Scientist: The target is antibiotic biosynthesis monooxygenase from Saccharopolyspora: MRGIDEVVPGIERPGLVRYRLRGSIVAPDQRPANLVAVRTVDTDGHDAARHLVTDVHDRIAGPPLPQGLVAAHFHISTDGTRVLLYEEWTDAESATTSTHHTEPLTPSNLYHLHRSLTRVS

The starting nanobody is: QVQLVESVGGLVQPGDSLRLSCAASGPIYVNGAMAWFRQVPGKEREFVSHIDSEDETTYADSVEGRFTISRDSAKRTVYLQMNTLAPEDTAAYYCAAAKLDVDDPPDEDSYPSWGQGTLVTVSS

Folding the sequences together gives this model.
């Protein structure tokens, strides 16, 4: 997944935050994701953003990897003032149990993925 | 740390092509910057090419236009396609990786993980 543009809400004038992907953690078992968590935090410049991403990356990578994590994708805004973590999880309980790994990023949105599944039986 | 395993190099003739691969392994796949460096015996290790997490690439001047770096994330593998090989390309080639994109791709200190190297010999 390349770059994520986040619409920052504003009453009079919505802001557009552009992001670049900096790295990812991908679980080896390739289970389907059923929930996405998007977490963000403002940072004071690009160096602060890089340090934060490094810290959170190392906490999530463990070992062990958080139960139910499918993938985590780390983004820094192009102006270096914001970090976005895009997490893919097998289920909501796993995602909420693991929130300590992502401090100080706060949840912005949690989305259940409703998927069309083709069963092979 | 990510473990990196390069493909076997080879002995080739001037003008030949060769493709190197570097597979990353470990219980968790972490994906950031990956790079190729090379070292001629008796000389300093030198930067060859780099690919970042968004597949943007950089090249040393000496190889630009002849070498291509690419990545297959599903296979956890980075490749170096080396075309129009010349005797001055003879070196041990090393794969390197960082968990996140790096600020200075040509600086070998940017990469905490390294393969053991593979020899490419271009004869005359």

Colleague: All structures and outcomes here are computed predictions, with no binding measured.

Scientist: Numbering each chain sequentially, binder I28 in CDR1 touches target A61 and L65, and S53 in CDR2 hydrogen-bonds to target L21's backbone. What do I28Y and S53A do?

Colleague: They are predicted to strengthen binding, and this becomes the working design. Y28 adds target I25 and a hydrogen bond to A61's backbone. A53 loses its hydrogen bond but touches target L21 and R22. Tyrosine's reach probably helps, though either substitution could contribute.

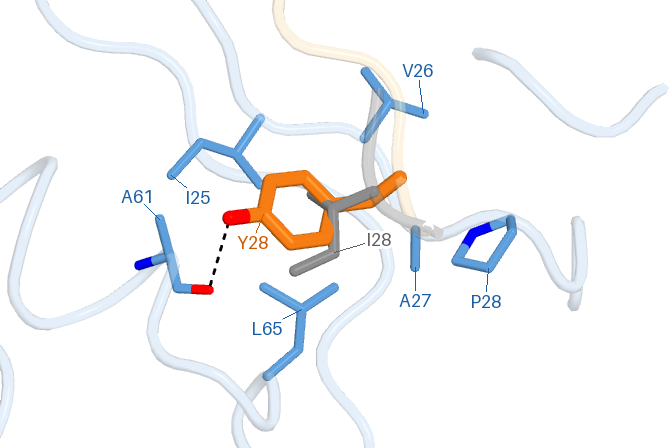
I28Y near target I25, A61 and L65, with the old side chain gray, the new orange and target residues blue. Throughout, dashed lines are the polar contacts of just the one model drawn; only those that persist from model to model count as bonds in the text.

Scientist: Binder E54 pairs with target R20 and bonds to L21's backbone, while L100 in CDR3 contacts target R22, G23, V53, T54 and H57. What about E54D with L100V?

Colleague: A large predicted loss. D54 retains only the salt bridge, and V100 only target V53. Both keep their chemical character but are probably too short.

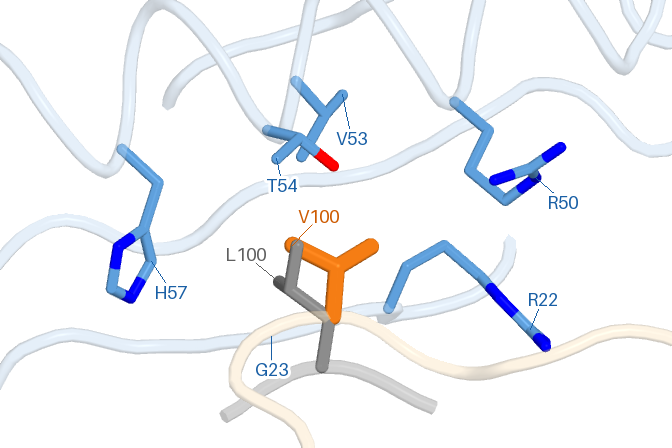
L100V beside target V53, T54 and H57.

Scientist: Binder Y28 lies against target I25, A61 and L65, and D103 pairs with target R22 and R50. How do Y28D and D103Y fare?

Colleague: The design is predicted to bind far worse and cannot be placed reliably. Putting charge against a nonpolar patch and removing salt bridges could both hurt.

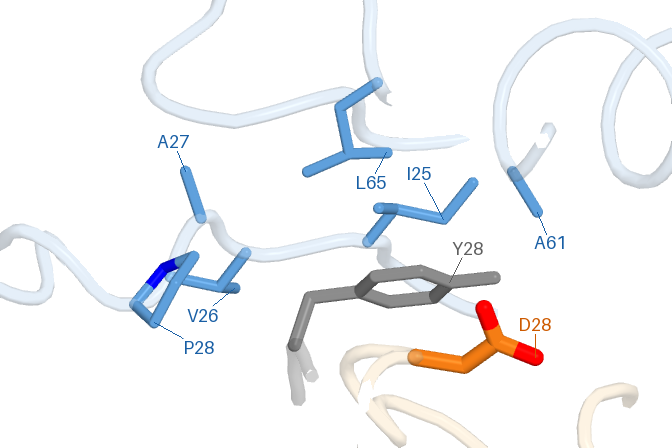
Y28D overlaid on the earlier pose, near target I25, A61 and L65.

Scientist: Binder N31 and D101 form backbone hydrogen bonds with target S24 and R22, respectively. What follows from N31I and D101W?

Colleague: A predicted gain, so both join the working design. I31 keeps the same contacts. W101 gives up its hydrogen bonds but rests against target R22, R50, V53 and I76, while binder Y29 and L100 lose some packing. Burying more nonpolar surface at either substituted position may explain it.

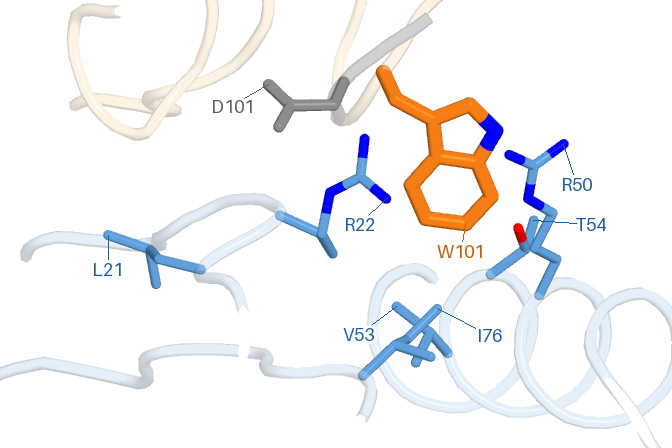
D101W among target R22, R50, V53 and I76.

Scientist: Binder D52 and E54 both form salt bridges with target R20. What about D52Y and E54R?

Colleague: They are predicted to weaken binding sharply, leaving no trustworthy pose. Removing both acids and placing a positive charge near R20 plausibly turns attraction into repulsion.

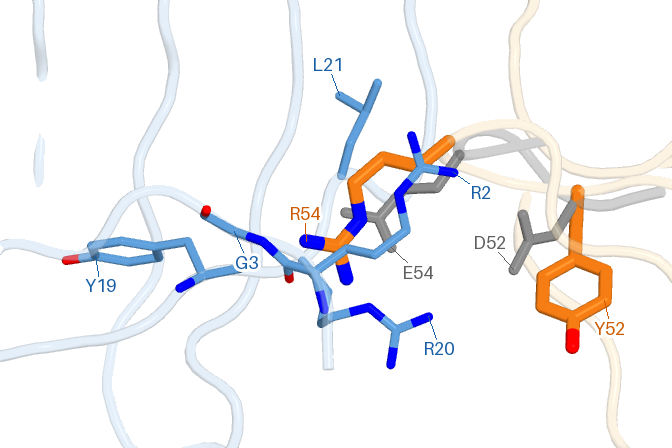
E54R and D52Y overlaid on the earlier pose, near target R2, R20 and L21.

Scientist: And Y28T with A53S? Binder Y28 bonds to target A61, and A53 touches target L21 and R22.

Colleague: That design is predicted to bind much worse. S53 regains its bond to L21, but T28 reaches only target L65. Losing the ring's contacts probably outweighs the recovered bond.

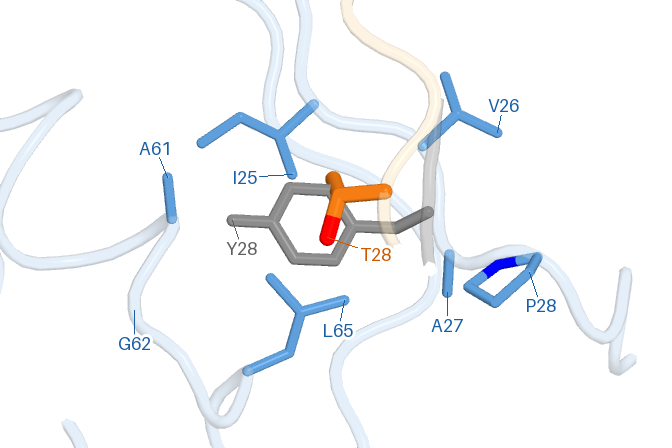
Y28T near target I25, A61 and L65.

Scientist: Binder D55 has no stable contact, while L100 now touches target V53 and H57. What do D55Y and L100Y give?

Colleague: A large predicted loss, with the binder's placement uncertain. Tyrosine at 100 may be too bulky against the target helix, although D55Y could also be responsible.

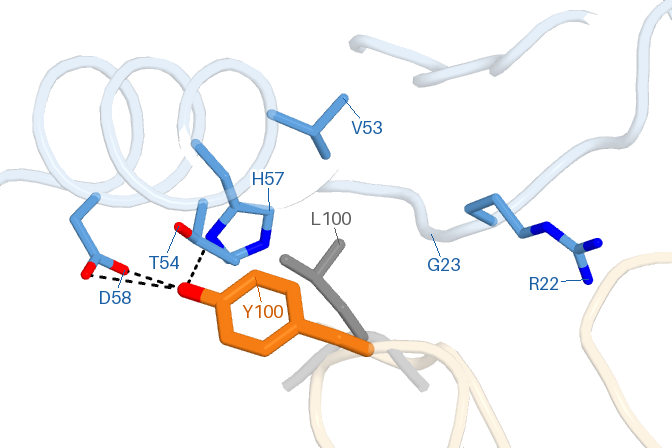
L100Y near target V53, T54 and H57.

Scientist: What about Y28P and E56A? Binder Y28 spans target I25, A61 and L65, whereas E56 only grazes target R20.

Colleague: They are predicted to weaken binding. P28 merely brushes A61, and A56 has no lasting partner. Binder Y29 and V30 gain contacts while I31 loses packing, suggesting that CDR1 shifts without making up for the missing ring.

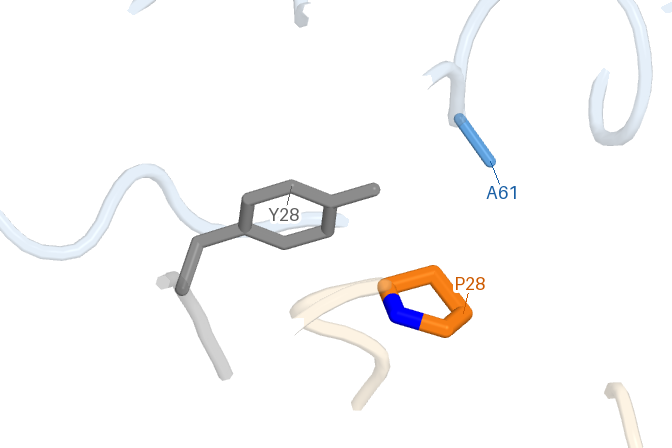
Y28P beside target A61, with the old binder overlaid on the new pose.

Scientist: Binder Y28 bonds to target A61, and Y29 pairs backbone to backbone with target V26. How about Y28Q and Y29F?

Colleague: The predicted loss is large, although both hydrogen bonds survive. Q28 still touches target I25 and L65 but loses packing against A61. A hydrogen bond may be no substitute for the ring, though the contacts hardly explain so large a drop.

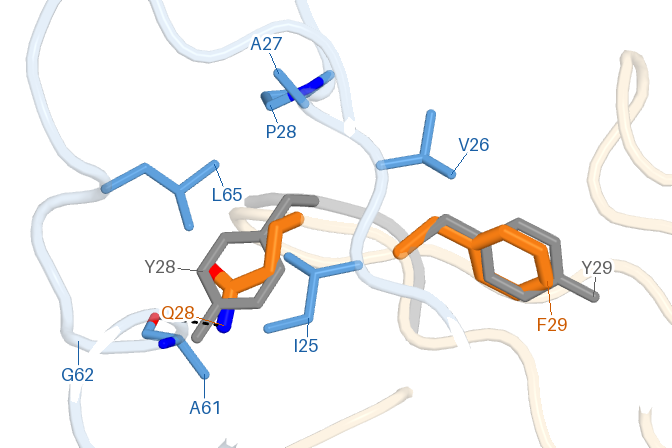
Y28Q and Y29F near target I25, V26, A61 and L65.

Scientist: Neither binder M34 in CDR1 nor D55 in CDR2 consistently touches the target. What happens with M34T and D55G?

Colleague: This is predicted to bind better and becomes the working design. Neither new residue makes a stable contact, so contacts don't explain it. An effect on loop shape is possible.

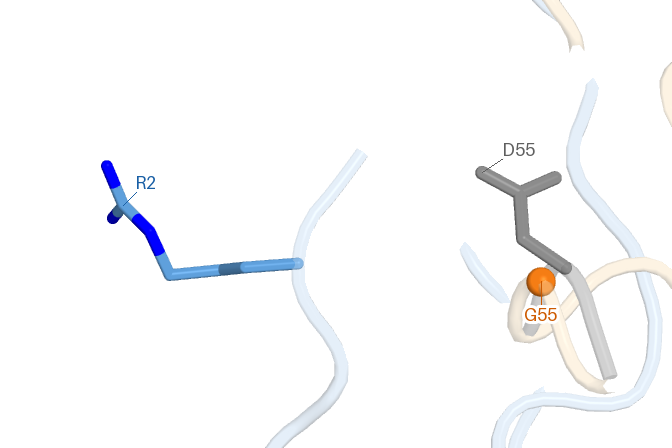
D55G near target R2.

Scientist: Binder Y28 still covers target I25, A61 and L65, and A53 meets target L21 and R22. What of Y28I with A53L?

Colleague: The pair is predicted to weaken binding greatly. L53 adds target G23, but I28 loses I25 and the bond to A61. The lost tyrosine is a likely cause, though leucine might also crowd the strand.

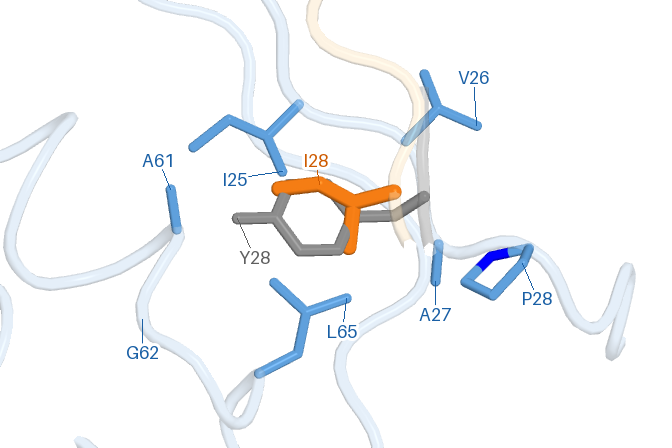
Y28I beside target I25, A61 and L65.

Scientist: And Y28L at that same patch, together with D52N, where binder D52 now has no regular partner?

Colleague: A predicted loss. L28 keeps the packing but lacks the hydrogen bond, and N52 just skims target R20. Binder E54 also loses its bond to target L21. Nonpolar packing at 28 seems insufficient, although D52N may contribute.

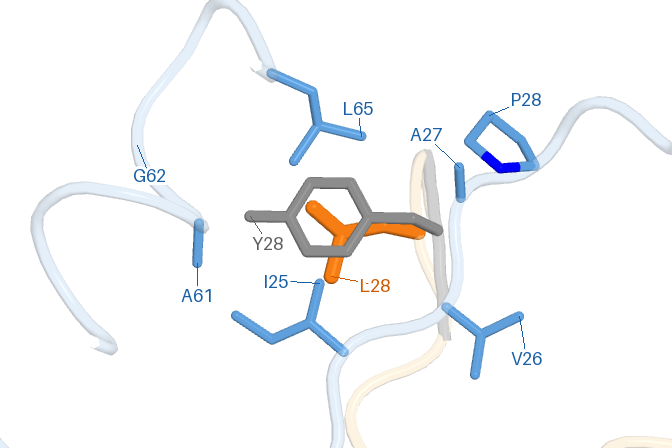
Y28L beside target I25, A61 and L65.

Scientist: Binder I31 packs against target S24 and bonds to its backbone, while D52 remains unpartnered. How do I31T and D52G fare?

Colleague: The design is predicted to bind worse. T31 keeps the backbone bond without the packing, and G52 gains no contact. Reduced packing or a looser CDR2 could account for it.

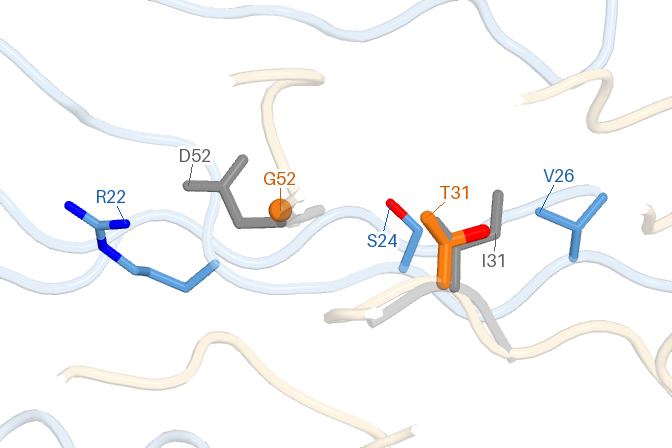
I31T and D52G near target R22, S24 and V26.

Scientist: What about I31Y and E54Y? Binder I31 meets target S24, and E54 engages target R20 and L21 but sits near the like-charged target D5.

Colleague: They are predicted to weaken binding. Y31 preserves the S24 contacts. Y54 touches R20 and makes a backbone bond with L21, but has no salt bridge. New salt bridges from binder D52 and E56 apparently fail to compensate.

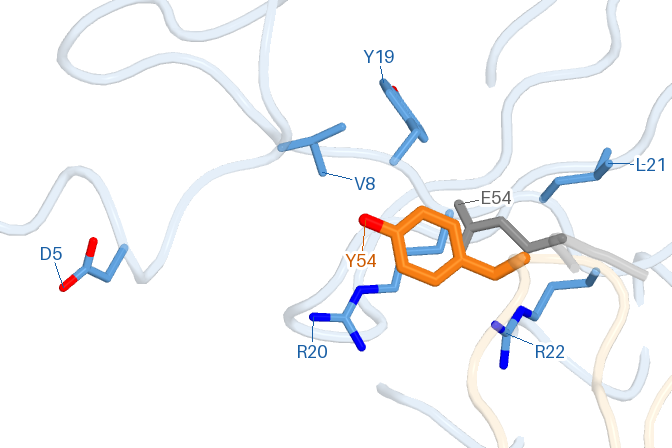
E54Y near target D5, R20 and L21.

Scientist: With binder Y28 against target I25, A61 and L65, and I31 against target S24, what do Y28T and I31N do?

Colleague: They bring a predicted loss. T28 touches only L65, and N31 retains only its backbone bond, so CDR1 probably fits less closely.

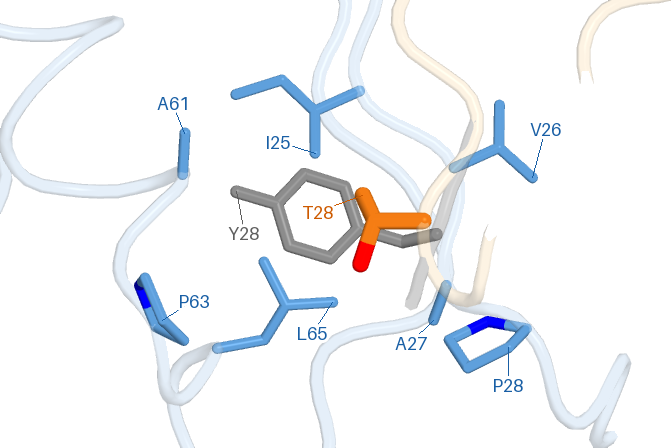
Y28T near target I25, A61 and L65.

Scientist: Binder Y29 bonds to target V26's backbone, and W101 contacts target R22, R50, V53 and I76. What about Y29L and W101S?

Colleague: Predicted binding is about unchanged, and the working design stays. L29 adds packing against V26, while S101 touches R22 and restores the backbone bond there. These may offset the lost ring, or tryptophan may contribute less than its contacts suggest.

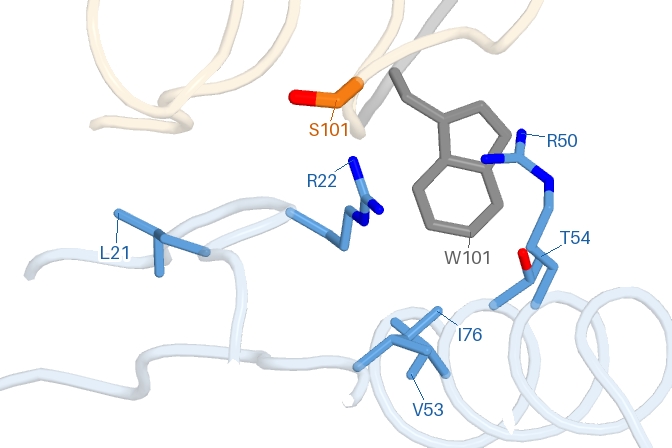
W101S among target R22, R50, V53 and I76.

Scientist: Which design is best overall?

Colleague: The one carrying I28Y, N31I, M34T, S53A, D55G and D101W, which has a confidently modelled interface and is predicted to bind far better than the start: QVQLVESVGGLVQPGDSLRLSCAASGPYYVIGATAWFRQVPGKEREFVSHIDAEGETTYADSVEGRFTISRDSAKRTVYLQMNTLAPEDTAAYYCAAAKLWVDDPPDEDSYPSWGQGTLVTVSS

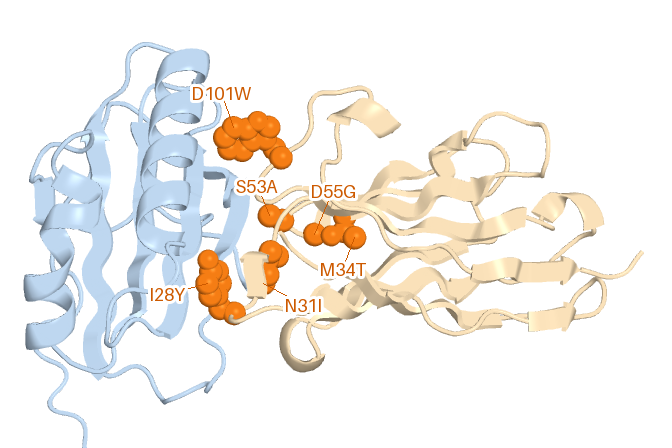
The final complex, with the target pale blue, the binder pale orange and side chains that differ from the start as orange spheres.

Scientist: What does this target want from a binder?

Colleague: Substitutions came in pairs, so individual preferences are inferences. In CDR1, the predictions favor tyrosine at 28, covering target I25, A61 and L65 while bonding to A61's backbone. Binder 29 and 31 supply backbone bonds to target V26 and S24, with isoleucine suiting 31.

In CDR2, they favor a small alanine at 53 and glutamate at 54, long enough to engage both target R20 and L21. In CDR3, leucine at 100 fits the target helix, while binder K99 and D103 pair with target D58 and R50. Position 101 appears more tolerant, and binder T34 with G55 seems to help indirectly.

The predictions argue against replacing binder Y28, shortening E54 or removing its negative charge, and making L100 either smaller or bulkier.